User: This site sets a mixed problem. A small binder has to cover greasy side chains while also satisfying a polar loop and several charges beside them. The target is the Universal stress protein from Syntrophomonadaceae bacterium, perhaps one domain of it.

Target: MFAKILVPVDGSDVSNKALDTAREMIEEGSAREVTILHVLQPSEVMPFNGLNMPVDYPQFYEELNKAAQRILENAEKRVALKEKSRIQLEYGSPVEIICKAAEQEKYDLIIIGNRGLNKFQRVLMGSVSSKVVTLAPCPVLIIK

Starting binder: DERERRIRLLRREIAEQRRFIRRFQERFGEDLNEDNRYLYEVYLRHNRQYLEALERMLEEVERQ

Folding the sequences together gives this model.
Amino acid sequence: MFAKILVPVDGSDVSNKALDTAREMIEEGSAREVTILHVLQPSEVMPFNGLNMPVDYPQFYEELNKAAQRILENAEKRVALKEKSRIQLEYGSPVEIICKAAEQEKYDLIIIGNRGLNKFQRVLMGSVSSKVVTLAPCPVLIIK
Amino acid sequence: DERERRIRLLRREIAEQRRFIRRFQERFGEDLNEDNRYLYEVYLRHNRQYLEALERMLEEVERQ
Repeated sequence: MFAKILVPVDGSDVSNKALDTAREMIEEGSAREVTILHVLQPSEVMPFNGLNMPVDYPQFYEELNKAAQRILENAEKRVALKEKSRIQLEYGSPVEIICKAAEQEKYDLIIIGNRGLNKFQRVLMGSVSSKVVTLAPCPVLIIK
Repeated sequence: DERERRIRLLRREIAEQRRFIRRFQERFGEDLNEDNRYLYEVYLRHNRQYLEALERMLEEVERQ
């Protein structure tokens, strides 16, 4: 029914519930594979205004990558789906990245938590899941 | 005029950064667990460093 599933994660309990839902669908034969996605938003925490800042920018990105990899590896271990799962790290706005990935890679379903992904926004732009429902090119399942 | 513009910009950035850090701690605190604690610590530390740098810059401009 839904061959390819996209699950955005941030290590939270609600994103883990979304991931568990994808696993159950694959185990039941309702889906074939899942991509576990984390979207880093470093540009929102590293201001770019021409000021001389004593901030080690490469070190910050290195630490963010390590943290994201840990989240993704823990998510992959959680579902234990072997070749039926893969992990993916992207940089940018969660709404844009999720919707672009779904369009370009032809995902059949997005399973996403009802909250959590907007906590990295410097200015609250509303719920990530609500905007994904509006803009995504495929069905979206919201996990509460 | 230029000095006053820089002071207004820095004060606005500092206020925005303080609001973000408070909101980030509150929202992330609701979801904090073993899986995401490292990400939380990295974001928090760097955002506090940025706030401290902005505060130093404001003090410097105000001294002029």

What does the starting 64-residue minibinder do there?

Expert: Two helices joined by a loop do the work. On the second helix, binder L39, V42 and Y43 cover target A67, I71, L64 and F120, while R45 pairs with target E63. The loop reaches target G11, S12 and N74. The first helix runs past target F120 and R122. The structures and binding effects discussed here all come from computation; nothing has been measured in a laboratory.

User: Take a mutant with L39N, E13R and R27A together. What changes?

Expert: L39, on helix 2, packs on target A67, I71 and F120. R27, in the loop, hydrogen-bonds to N118 and packs on L124, and E13 on helix 1 makes only slight contact with R122. The mutant is far inferior by the score, and the model finds no pose it trusts. Asparagine is polar where leucine met greasy side chains, which may contribute, but three swaps came together. The starting design remains the incumbent.

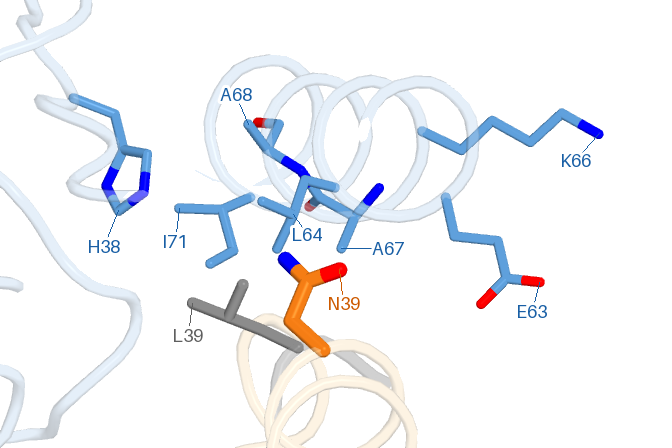
L39N laid onto the earlier design's pose, with the old side chain in gray, the new one in orange and target residues including A67 and I71 in blue. Only one of the repeated predictions is pictured each time, with dashes for its possible hydrogen bonds; some don't hold up in repeat predictions, and the text doesn't count them.

User: And Y38R with R27T?

Expert: Y38 sits on helix 2 against target K66, A67 and R70, and R27 has the N118 and L124 contacts just described. Predicted binding is greatly reduced, again without a dependable pose. Arginine brings positive charge towards target K66 and R70, so repulsion is a plausible factor. The incumbent stays.

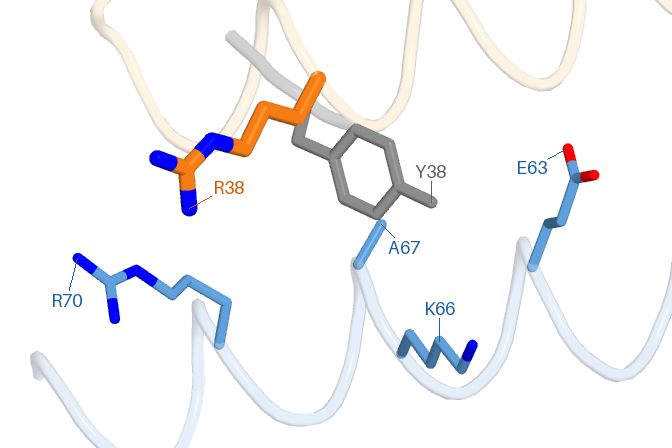
Y38R beside target E63, K66, A67 and R70.

User: What about two loop swaps, D31W and N36H?

Expert: D31 packs on target S12 and forms a salt bridge with K119, while N36 packs on G11. This pair is predicted to weaken binding severely, and the interface can't be placed reliably. Tryptophan can't replace the aspartate's charge opposite K119, a likely cost, though N36H may matter too. The incumbent is unchanged.

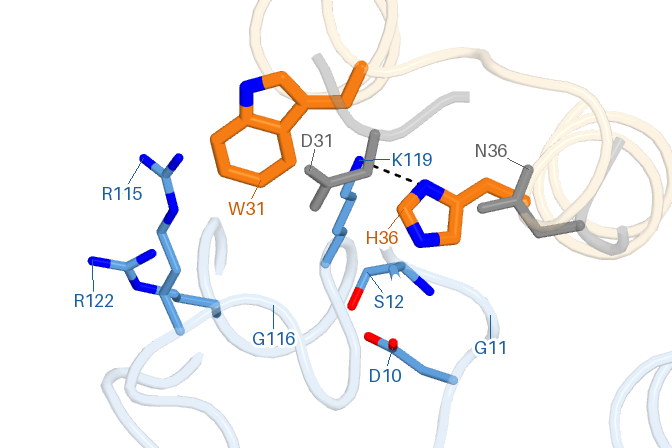
N36H and D31W near target G11, S12 and K119.

User: Next, L39W with F20S, R27E and D31Y?

Expert: L39 covers target A67, I71 and F120; F20, on helix 1, packs on F120, Q121 and R122; R27 and D31 keep their roles against N118, L124, S12 and K119. By the score the mutant is far inferior, with no settled pose. Tryptophan is greasy but much bulkier than leucine, so size could be a problem. Four swaps at once leave the blame unassigned, and the incumbent holds.

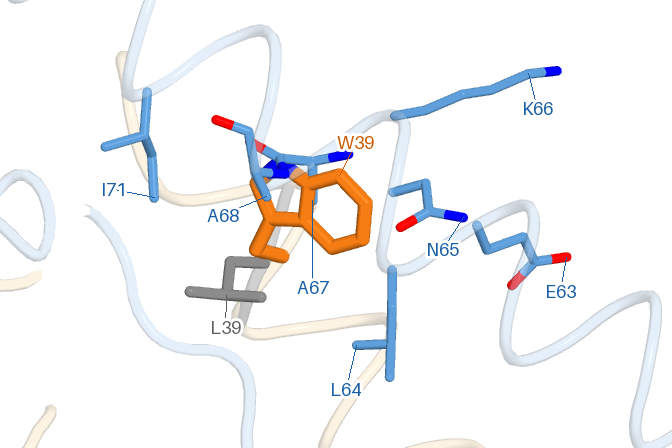
L39W laid onto the earlier design's pose, near target L64, A67 and I71.

User: Does L39Y fare differently, alongside R23H, N33F and Y38S?

Expert: Besides the L39 and Y38 contacts already given, R23 on helix 1 hydrogen-bonds to the backbone of target Q121 and R122 and packs on L124, and loop residue N33 hydrogen-bonds to the backbone of G11. Predicted binding is reduced, though not as drastically as in the previous mutants, and the pose remains uncertain. Phenylalanine can't replace the side-chain hydrogen bond of N33, one possible loss among four. The incumbent stays.

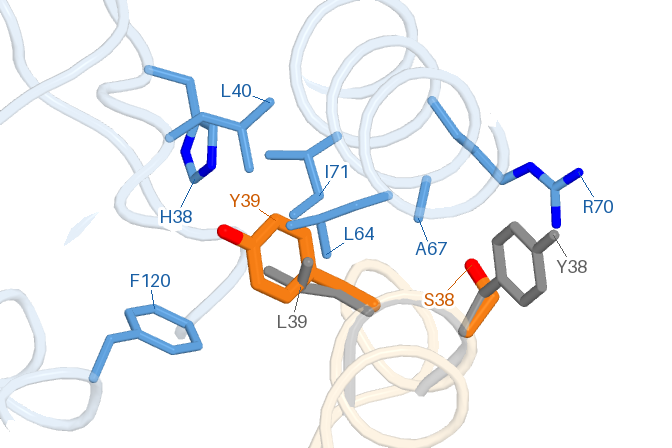
L39Y and Y38S near target A67, R70, I71 and F120.

User: Now D31S, with Q17F and M57Y?

Expert: D31 pairs with target K119, Q17 on helix 1 hydrogen-bonds to R122, and M57 near the end of helix 2 packs on L51 and M53. The mutant is predicted to weaken binding by a large margin, with no convincing pose. Serine lacks the charge that D31 offers K119, a plausible contributor. The incumbent is kept.

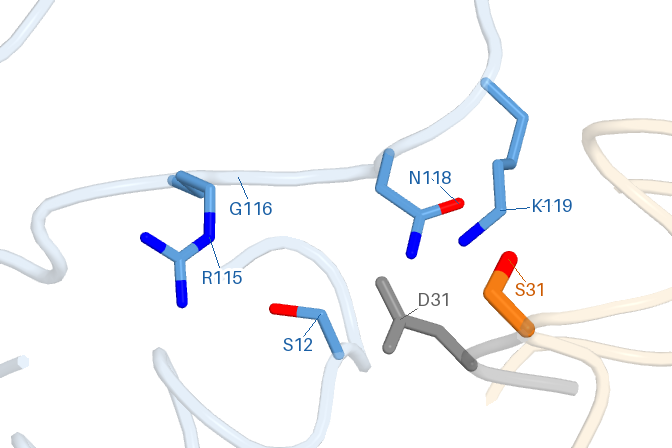
D31S beside target S12, R115 and K119.

User: H46F with R56Q?

Expert: H46, on helix 2, packs on target F60 and hydrogen-bonds to E63; R56 makes only a faint contact with P54. This mutant is superior by the score. F46 now packs on Q59, F60 and E63, while Q56 has no steady target contact. Aromatic packing against F60 probably outweighs the lost hydrogen bond, although the swaps weren't separated. Both carry forward in the new incumbent.

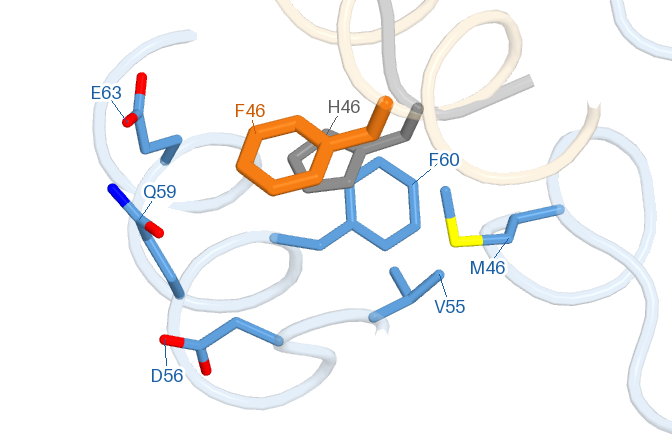
H46F near target Q59, F60 and E63.

User: From there, V42F and R45N, plus L9N and F24W?

Expert: V42 packs on target F60, E63 and L64, and R45 makes a salt bridge with E63, both from helix 2. On helix 1, F24 packs on F120 and L9 has no steady contact. Predicted binding is greatly reduced, and no trustworthy pose emerges. R45N removes the positive charge facing E63, which probably hurts, but the share of each swap is unknown. The incumbent remains.

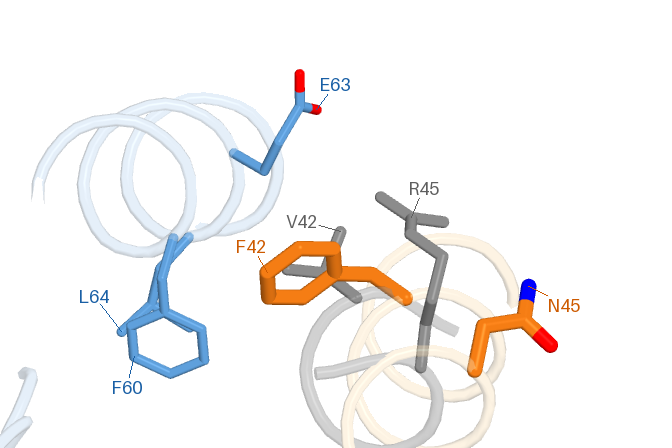
V42F and R45N near target F60, E63 and L64.

User: V42F again, this time with Y43I and Y50A?

Expert: V42 has the same contacts as before. Y43 packs on target V45, F60, L64 and F120, and Y50, further along helix 2, packs on P47 and M53. The mutant is inferior by the score. F42 keeps all of V42's partners, but I43 retains only V45, A50 makes faint contact, and the whole pose shifts. The smaller side chains at 43 and 50 likely cover less surface. The incumbent stays.

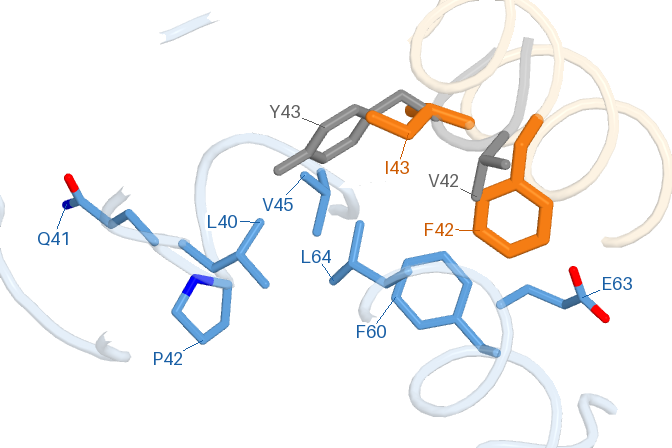
Y43I and V42F near target V45, F60, E63 and L64.

User: What do N33F and D35N do, with V42S and Q49S?

Expert: In the loop, N33 hydrogen-bonds to the backbone of target G11 and to D13, while D35 packs on G11 and hydrogen-bonds to N16. V42 covers F60, E63 and L64, and Q49 hardly meets V55. The mutant is predicted to weaken binding heavily, and its pose is unresolved. Phenylalanine can't make N33's side-chain hydrogen bonds, and serine is small and polar for V42's place; either could contribute. The incumbent holds.

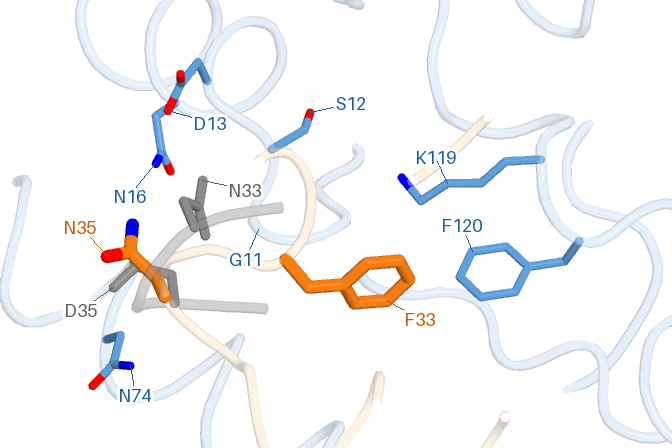
N33F and D35N laid onto the earlier design's pose, near target G11, D13 and N16.

User: And Y50H, with F20H, N36Q and L39K?

Expert: Y50 packs on target P47 and M53, F20 on V45 and R122, N36 on G11, and L39 on A67, I71 and F120. Predicted binding is reduced. H50 still packs, on V45, M53 and V55, and Q36 stays on G11 and S12, but K39 keeps only A67. A charged lysine suits that greasy patch poorly, a likely part of the loss. The incumbent is unchanged.

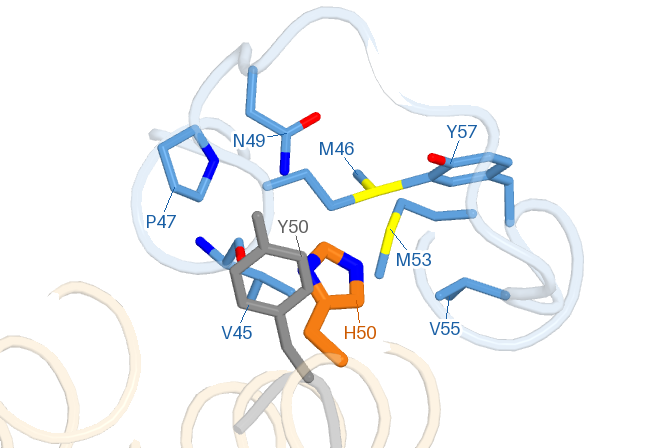
Y50H near target V45, P47, M53 and V55.

User: L39N returns, now with Q17K and R27L. Any different?

Expert: L39 has its usual greasy partners, Q17 hydrogen-bonds to target R122, and R27 hydrogen-bonds to the backbone of N118 and packs on K119. The mutant is inferior by the score. N39 touches only I71, K17 hydrogen-bonds to the backbone of V45 instead, and L27 keeps K119 but not the hydrogen bond. Polar asparagine again seems a weak match for the patch, though not provably the sole cause. The incumbent stays.

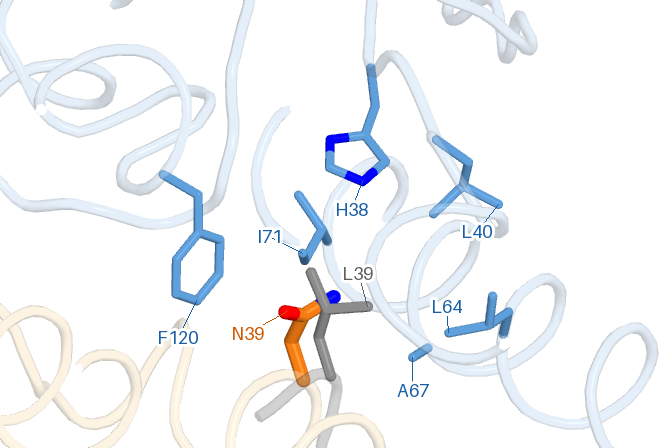
L39N near target L64, A67, I71 and F120.

User: How about N36D with F20V?

Expert: N36 packs on target G11 from the loop, and F20 packs on V45 and R122 from helix 1. Together the swaps are predicted to weaken binding sharply, and the pose is no longer reliable. Aspartate adds negative charge near target D10, which might repel it, while valine is smaller than phenylalanine. The two effects can't be separated. The incumbent remains.

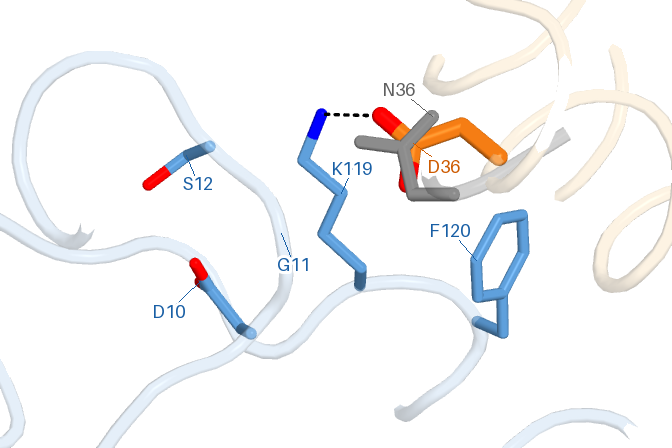
N36D near target D10, G11 and S12.

User: Then Y50R, Q17R and Y38F?

Expert: Y50 packs on target P47 and M53, Q17 hydrogen-bonds to R122, and Y38 hydrogen-bonds to E63 while packing on K66, A67 and R70. Predicted binding is essentially unchanged, so the incumbent stays. R50 packs on M46 and hydrogen-bonds to Y57 and the backbone of P47, F38 keeps only R70, and R17 makes slight contact. New polar contacts at 50 may offset losses elsewhere.

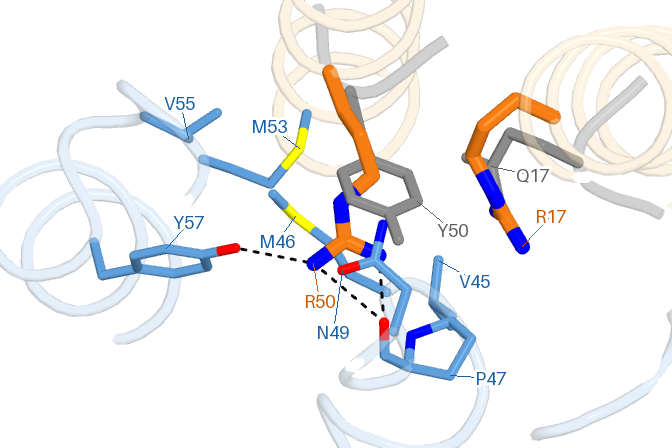
Y50R and Q17R near target M46, P47, M53 and Y57.

User: Y38E, with E16K and F20L?

Expert: Y38 has the contacts just listed, F20 packs on target V45 and R122, and E16 barely meets R122. Predicted binding is improved. E38 packs on A67 and R70 and forms a salt bridge with R70; L20 moves to F120, and K16 has no steady contact. Opposite charges at 38 and R70 are the likeliest gain, though the three swaps weren't tested apart. All three join H46F and R56Q in the new incumbent.

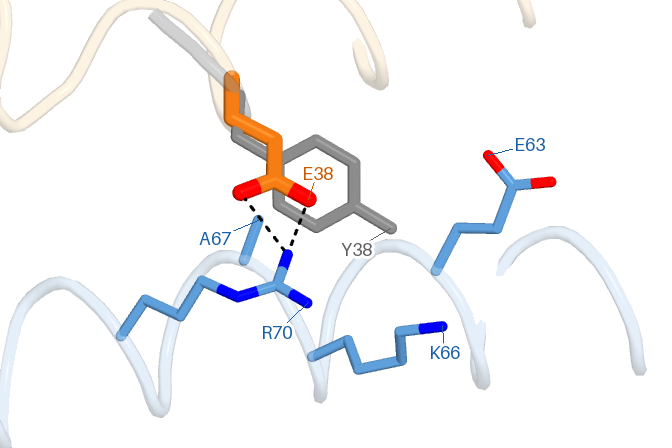
Y38E beside target E63, K66, A67 and R70.

User: On that background, Y43N with L10E?

Expert: Y43 packs on target V45, F60, L64 and F120 and hydrogen-bonds to the backbone of Q41; L10, on helix 1, packs on L51. The mutant is far inferior by the score. N43 retains only V45, and E10 scarcely meets L51. Both swaps put polar groups where greasy contact was made, probably a shared cost. The incumbent stays.

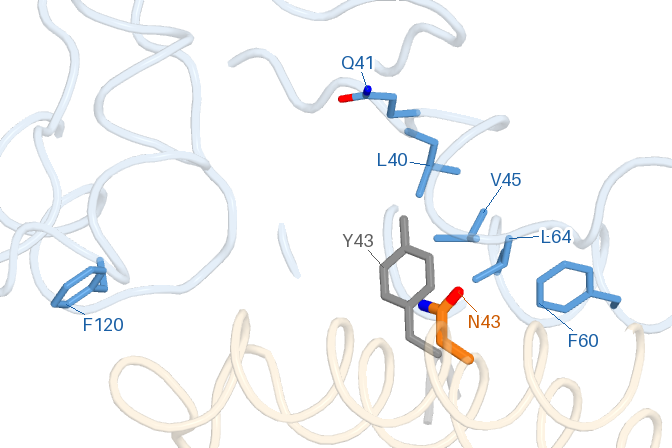
Y43N near target Q41, V45, F60, L64 and F120.

User: V42L, N47K and L54W?

Expert: All three lie on helix 2: V42 packs on target E63 and L64, N47 on V45, and L54 on M53. Predicted binding drops by a large margin. L42 and K47 keep the same partners, and W54 only grazes M53. Contacts from L9, L10 and Q17 on helix 1 also disappear, but the contacts don't fully explain so large a fall. The incumbent is retained.

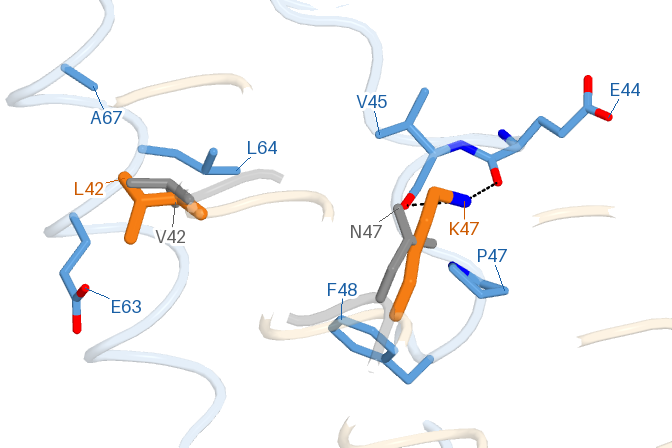
V42L and N47K near target V45, E63 and L64.

User: And Y50F, with R6Y, A15R and R23F?

Expert: Y50 packs on target M46, P47, M53 and V55 and hydrogen-bonds to N49 and the backbone of P47. On helix 1, R23 lies against like-charged R122, R6 barely meets L51, and A15 touches nothing steadily. The mutant is superior by the score. F50 packs on M46, P47, V55, Y57 and F60; F23 packs on F120 and V123; Y6 packs on L51; R15 still has no steady contact. More aromatic packing, and one less positive charge near R122, may explain the gain, with credit shared. All four are carried forward.

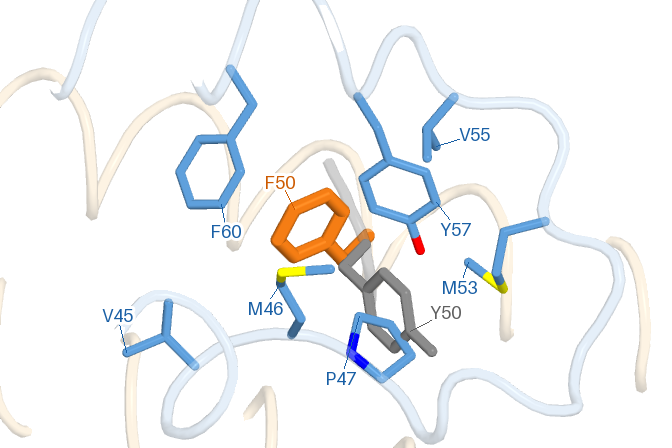
Y50F near target M46, P47, V55, Y57 and F60.

User: So which design finishes best?

Expert: This latest incumbent does, and it is far superior to the start by the score, with a confident predicted interface. It combines R6Y, A15R, E16K, F20L, R23F, Y38E, H46F, Y50F and R56Q.

Final binder: DERERYIRLLRREIRKQRRLIRFFQERFGEDLNEDNRELYEVYLRFNRQFLEALEQMLEEVERQ

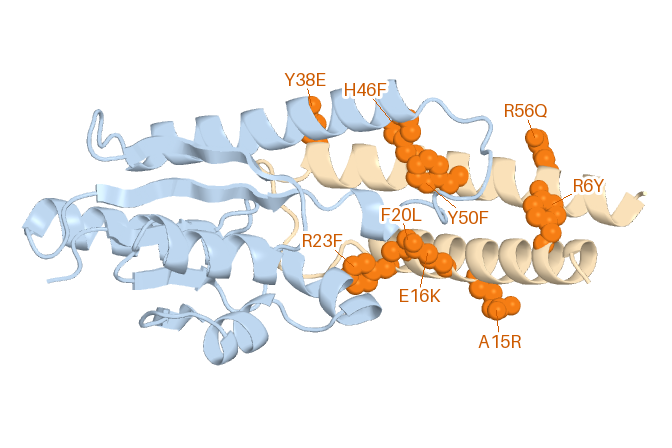
The whole final complex, with the target in pale blue, the binder in pale orange and the side chains that differ from the start as orange spheres.

User: What does this target want from a binder?

Expert: The predictions favor a greasy core on helix 2. Position 39 wants leucine against target A67 and I71: asparagine, lysine, tyrosine and tryptophan all appear in losing mutants. Valine at 42 and tyrosine at 43 are likewise best kept, since every mutant changing them loses, though always with other swaps. Phenylalanine suits 46 and 50, near target F60; at 50, arginine comes out level, while alanine and histidine sit in losing mutants.

Charge should match around that core. Glutamate at 38 faces target R70, and arginine at 45 faces E63. Avoid positive charge at 38.

In the loop, the safest course is to keep N33, D35 and N36 near target G11, as well as D31, because no swap there appears in a winning mutant. On helix 1, leucine at 20 and phenylalanine at 23 belong to winning combinations, and greasy side chains at 6, 9 and 10 meet target L51. Avoid glutamate at 10. Nearly all these lessons come from swaps made together, so each is a lean rather than a proof, and whether the final design really binds is unknown.